A nanobody against a toxin-antitoxin translational repressor

The binder covers a patch of helices, strands and loops on the cytotoxic translational repressor of a toxin-antitoxin stability system from Alphaproteobacteria. All structures and effects described here come from computation, not experiment.

Target: MHTVIETPAYLASAKDENVTEEERNEIVSFLASNPDAGDIMAGTGGARKLRFGGRGKGKSGGYRIITFYADEDIPVFLLDIYRKDTQANLSKAERNELRKILTALPQAWRESVSKQVKKLRSRK

Starting nanobody: QVQLVESGGGLVQPRGSLRLSCAASGFTALIKYASWYRQAPGKEREMVSTINLKKGTTNYSDSVKGRFTISRDNAKNTVYLHMNSLKPEDTAVYYCNAAYGLWDPWGQGTQVTVSS

Folding the sequences together gives this model.
């Protein structure tokens, strides 16, 4: 079981999309047990897109969740969430910026564990 | 990294108007949401308005609906808060915030004072 962190961007998107607390808990529980779920997004430095059926049985509709999982000692980061067909694919500029952030993230996490992680919401 | 700088605060008479600006620099392509918050002396910081920078959709607290408008100029990487019909209870430090990656950057704030 892995630590899952809901980032500020993810929480803002979850609020905007009216993702319920129950749905957020389901997503966190799933990724804690399945940290490498979803498909690698090219050019992002390792972000994944996960299809998640947030309304239960049937799995039609639901959410797309952008995640990052680099290594066993690094939490799974939830980067964004949106409903199916409501958000365009990332632009080249967005992918380039994401690549720069995610490439640096494992080292930044290891260095900052004792200081600035209080800004990130953490769920186990 | 993203840095946010607020400007446009000042002293204004009741029923007056002000426009606040929040200029962003750094990795701005990933910013999806920008928000204005305010904090009056002795009170907790409260949300005023939020804009989705990709869709253009907006949200307002009940206390400012109909009086305040949030807007954006993507070419300038700037978000505005147009404040009309100002009241003494709008007196506060106004902060800009963005949801960006792992971080939740805040500006240093700009003071708005509505004289009585």

Numbering is sequential along each chain, not by an antibody scheme. Replaced residues belong to the binder, and the partners they touch belong to the target. Each mutant is made from, and compared with, the parent, meaning the best design so far.

With Y100V in place, predicted binding is stronger than for the starting design. In CDR3, Tyr100 rests against the target's Ile101, whereas valine only grazes Ala9. The binder's neighboring Gly101 gains a backbone hydrogen bond to Ala9, so the benefit may come from how the loop settles. This mutant becomes the parent.

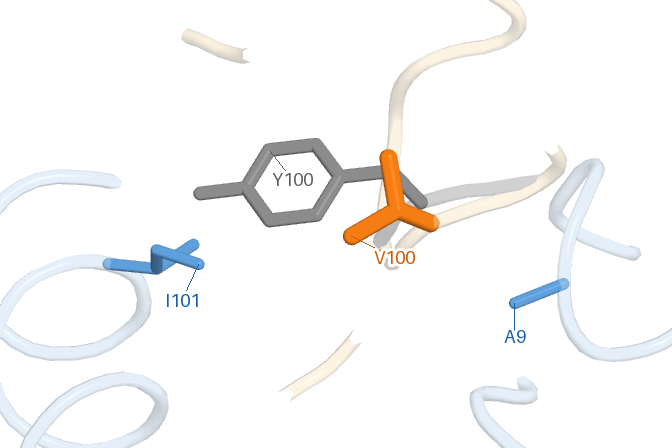
Y100V near target Ala9 and Ile101, with the old side chain gray, the new one orange and target residues blue. Only one of the repeated predictions is pictured each time, with dashes for its possible hydrogen bonds; the description keeps to bonds found in a majority of the models.

Against the parent, G101Y likely ties on predicted binding. Tyrosine trades glycine's backbone bond to Ala9 for one to Thr7 and lies against Ala9, Leu79, Asp80 and Leu98. The binder's Leu102 loses Thr7 and Phe77, perhaps offsetting the new packing. The parent stays.

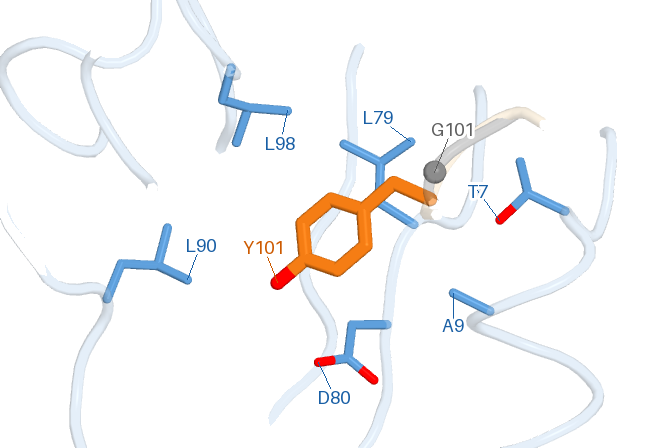
G101Y with target Thr7, Ala9, Leu79, Asp80 and Leu98.

For L30P+G101N+D104L, the computed verdict is a large loss. In CDR1, Leu30 nestles against Glu94, Glu97 and Leu98 and hydrogen-bonds to Glu97 through its backbone. Proline, which has no amide hydrogen to donate, only brushes Glu94. Asn101 and Leu104 find no lasting partners, and the binder shifts on the target. The blame cannot be divided among the three.

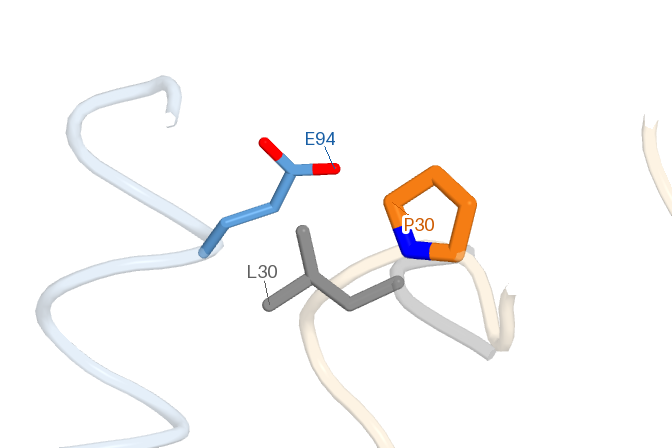
L30P near target Glu94, with the old binder laid onto the new pose.

The predicted affinity of F27W+A29Y+V100I is greatly diminished. In the parent, Phe27 lies on Glu97, Lys100 and Ile101, and Ala29 on Ala93, Glu94 and Glu97. Larger rings may crowd this helix, but the mutant cannot be placed reliably, so that remains a guess.

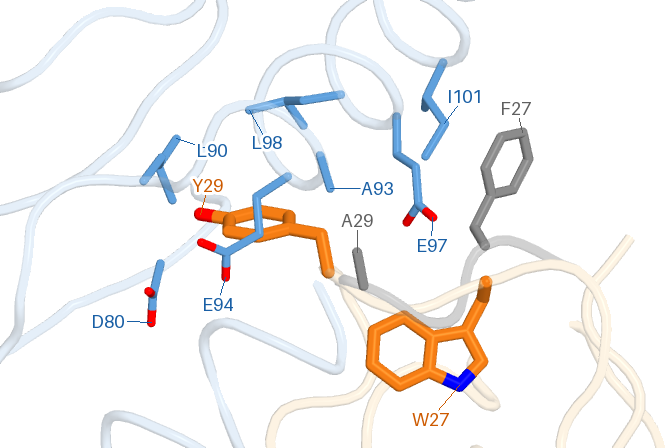
A29Y and F27W laid onto the earlier pose, near target Ala93, Glu94, Glu97 and Ile101.

In this model, K55R appears to leave the binder no better or worse at binding. Arginine keeps this CDR2 position's salt bridge to Glu17 and adds hydrogen bonds to Thr86, which bring no evident benefit. Lysine stays for now.

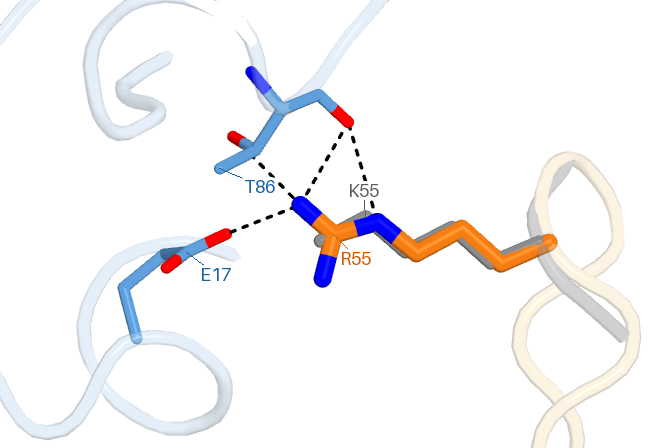
K55R with target Glu17 and Thr86.

If A29N+K32R+Y33F is introduced, predicted binding improves. Asn29 keeps alanine's contacts and adds a hydrogen bond to Glu97, although the binder's Thr28 loses its own. Arg32 preserves lysine's salt bridge to Asp80 and hydrogen bonds to Ser13 and Gln87. Phe33 still covers Ala12, Ser13 and Asp16, without tyrosine's hydrogen bond to Asp16. No single replacement can be credited, and all three enter the parent.

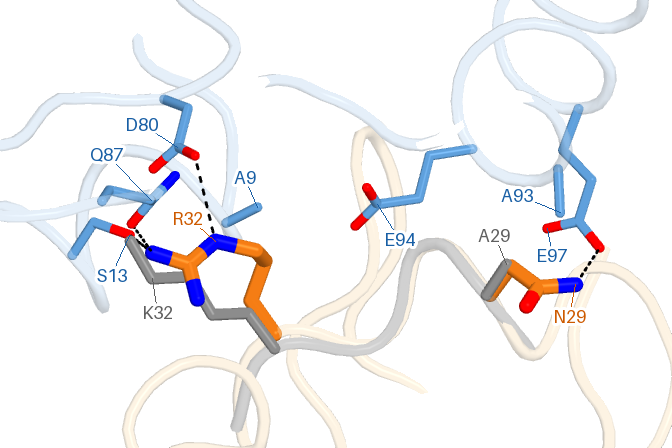
A29N and K32R with target Ser13, Asp80, Gln87, Ala93, Glu94 and Glu97.

With L30F in place, modelled binding is much weaker than the parent's. The ring reaches Glu94 and Leu98, and the backbone bond survives, but packing on Glu97 goes. The binder's Asn29 also loses Ala93, and its Arg32 and Lys54 lose Gln87. A rigid ring probably fits this spot poorly.

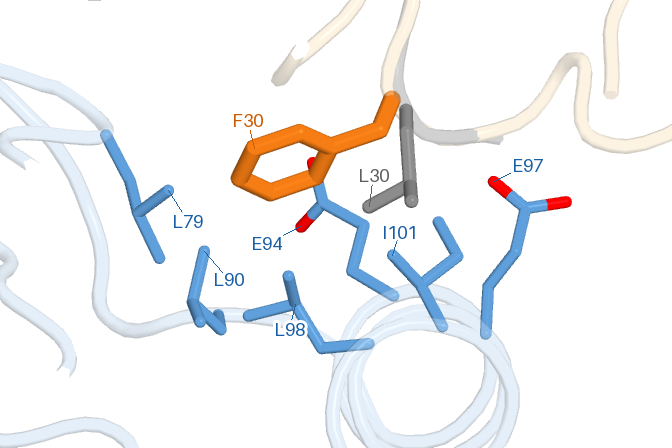
L30F among target Leu79, Leu90, Glu94, Glu97, Leu98 and Ile101.

Against the parent, V100L likely loses heavily on predicted binding. Both side chains merely skim Ala9, and the binder's Lys54 slips off Gln87. These contacts do not explain so large a drop.

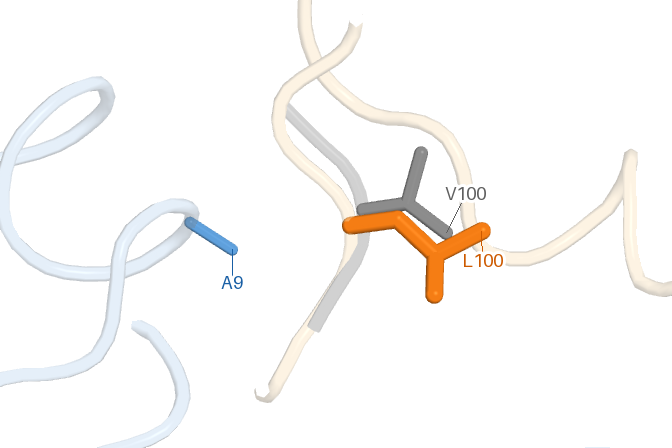
V100L beside target Ala9.

For F33N+A99Y+W103L, the computed verdict is a large loss. Asn33 retains only Ala12 of the ring's partners, and Leu103 hardly reaches Ile101, on which tryptophan rests. Tyr99 presses on Pro8 and Ala9 more than alanine does, but the binder's Gly101 loses its bond to Thr7. Lost packing and a displaced CDR3 are both plausible causes.

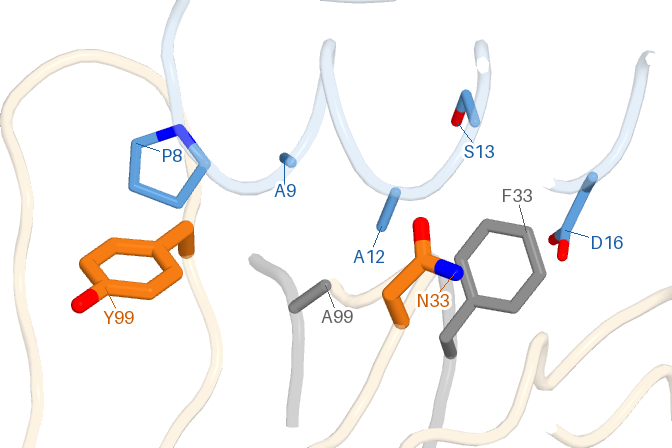
F33N and A99Y with target Pro8, Ala9, Ala12, Ser13 and Asp16.

The predicted affinity of F27L+R32S+V100T falls far below the parent's. Leu27 keeps Glu97 and Ile101 but misses Lys100. Serine, short and uncharged, forfeits arginine's links to Asp80, Ser13 and Gln87. Thr100 grazes Ala9 as valine does, while the binder's Gly101 loses its bond there. The broken salt bridge is a reasonable suspect, though it is not tested alone.

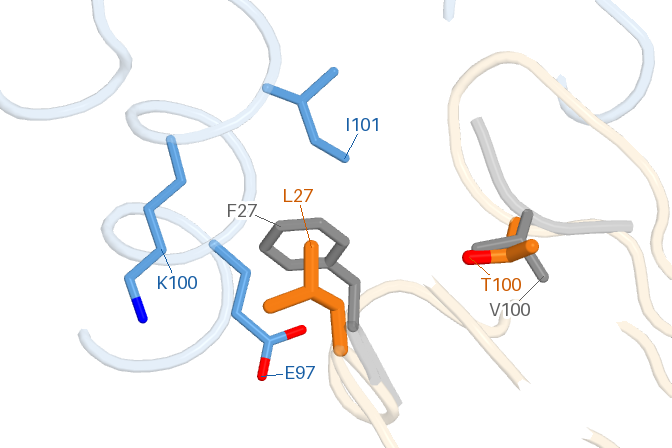
F27L and V100T with target Glu97, Lys100 and Ile101.

In this model, L102E appears to leave the binder far worse at binding. Leucine in CDR3 contacts Thr7, Phe77 and Leu105, and glutamate keeps only the first two. Placing a carboxylate against this largely nonpolar surface probably costs water contacts that nothing repays.

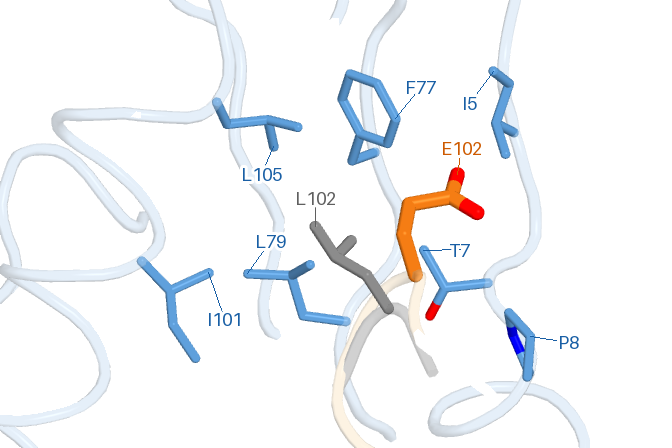
L102E among target Ile5, Thr7, Phe77, Leu79, Ile101 and Leu105.

If F33L is introduced, no real change in binding is predicted. Leucine holds Ala12 but gives up Ser13 and Asp16. Other contacts rearrange, with the binder's Arg32 exchanging its bond to Gln87 for a salt bridge to Glu94. A ring seems dispensable here, but the parent keeps Phe33.

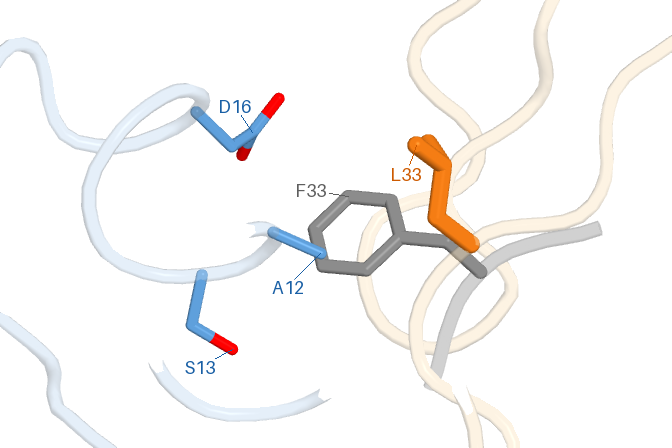
F33L with target Ala12, Ser13 and Asp16.

With D104F in place, predicted binding is weaker than the parent's. Aspartate and phenylalanine both lean on Pro8 from CDR3, so the contacts leave this loss unexplained.

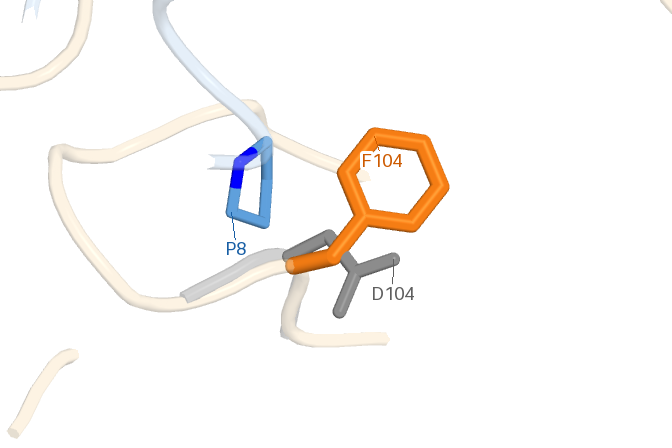
D104F beside target Pro8.

Against the parent, L30I+K55R+G101Y likely wins on predicted binding. Ile30 keeps leucine's partners and adds Ile101. Arg55 forms salt bridges to both Asp16 and Glu17. Tyr101 retains glycine's backbone bonds to Thr7 and Ala9 while covering Leu79, Leu98 and Ile101. K55R and G101Y each tied on an earlier parent, so the gain could reflect Ile30, the combination or the changed background. All three are carried forward.

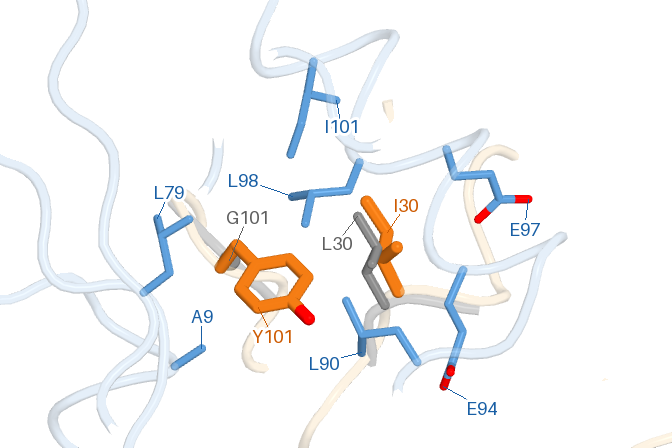
G101Y and L30I among target Ala9, Leu79, Glu94, Glu97, Leu98 and Ile101.

For L102P, the computed verdict is a large loss. Leucine sits against Phe77 and Leu105, whereas proline scarcely reaches Ile101 and Leu105. Proline also constrains the backbone. As with glutamate, losing leucine's nonpolar fit is a likely cause.

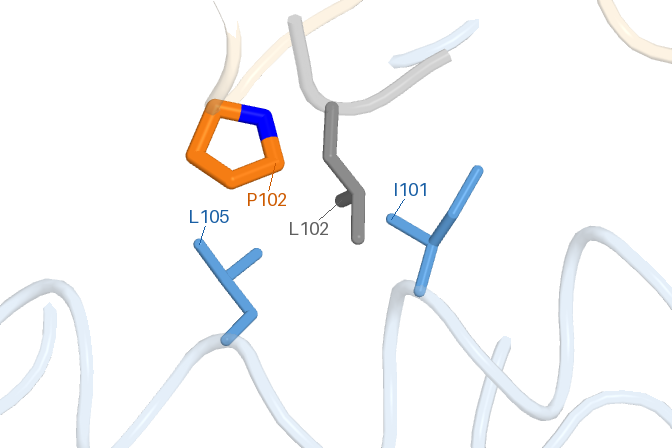
L102P near target Ile101 and Leu105, with the old binder laid onto the new pose.

The predicted affinity of T28I+Y101F+L102A is diminished. Ile28, like threonine, is only marginally in contact with Glu97. Phe101 keeps both backbone bonds and its packing on Leu79 and Leu98 but loses Ile101, and Ala102 holds Leu105 without Phe77. Thinner nonpolar packing fits the result, though the replacements are not separated.

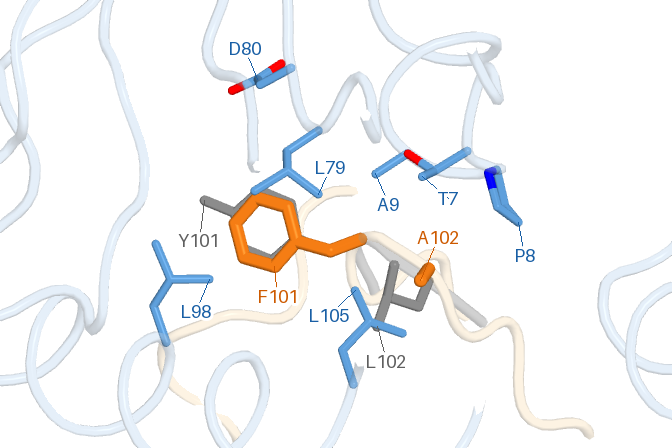
Y101F and L102A with target Thr7, Ala9, Leu79, Leu98 and Leu105.

The best design overall carries A29N+L30I+K32R+Y33F+K55R+Y100V+G101Y. It is predicted to bind far better than the start, with a confidently modelled interface.

Final nanobody: QVQLVESGGGLVQPRGSLRLSCAASGFTNIIRFASWYRQAPGKEREMVSTINLKRGTTNYSDSVKGRFTISRDNAKNTVYLHMNSLKPEDTAVYYCNAAVYLWDPWGQGTQVTVSS

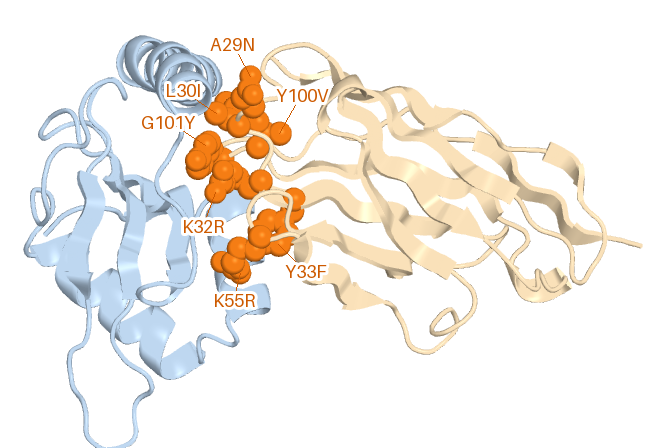
The final complex, with the target pale blue, the binder pale orange and side chains that differ from the start as orange spheres.

On this target, the predictions favor well-fitted nonpolar side chains over Phe77, Leu79, Leu98, Ile101 and Leu105. The binder supplies these through Phe27, Ile30, Tyr101, Leu102 and Trp103, with the clearest evidence for an aliphatic residue at 30 and leucine at 102. Position 33 accepts phenylalanine or leucine, and valine fares best of the residues tried at 100.

The favored design also meets the target's acidic groups with positive charges: Arg32 at Asp80 and Glu94, Lys54 at Glu94, and Arg55 at Asp16 and Glu17. Backbone hydrogen bonds tie binder positions 29 and 30 to Glu97, and position 101 to Thr7 and Ala9.

The predictions argue against phenylalanine at 30 or 104, leucine at 100, and glutamate or proline at 102. Proline at 30, larger rings at 27 and 29, and a short neutral residue at 32 also warrant caution, though they appear only in combinations.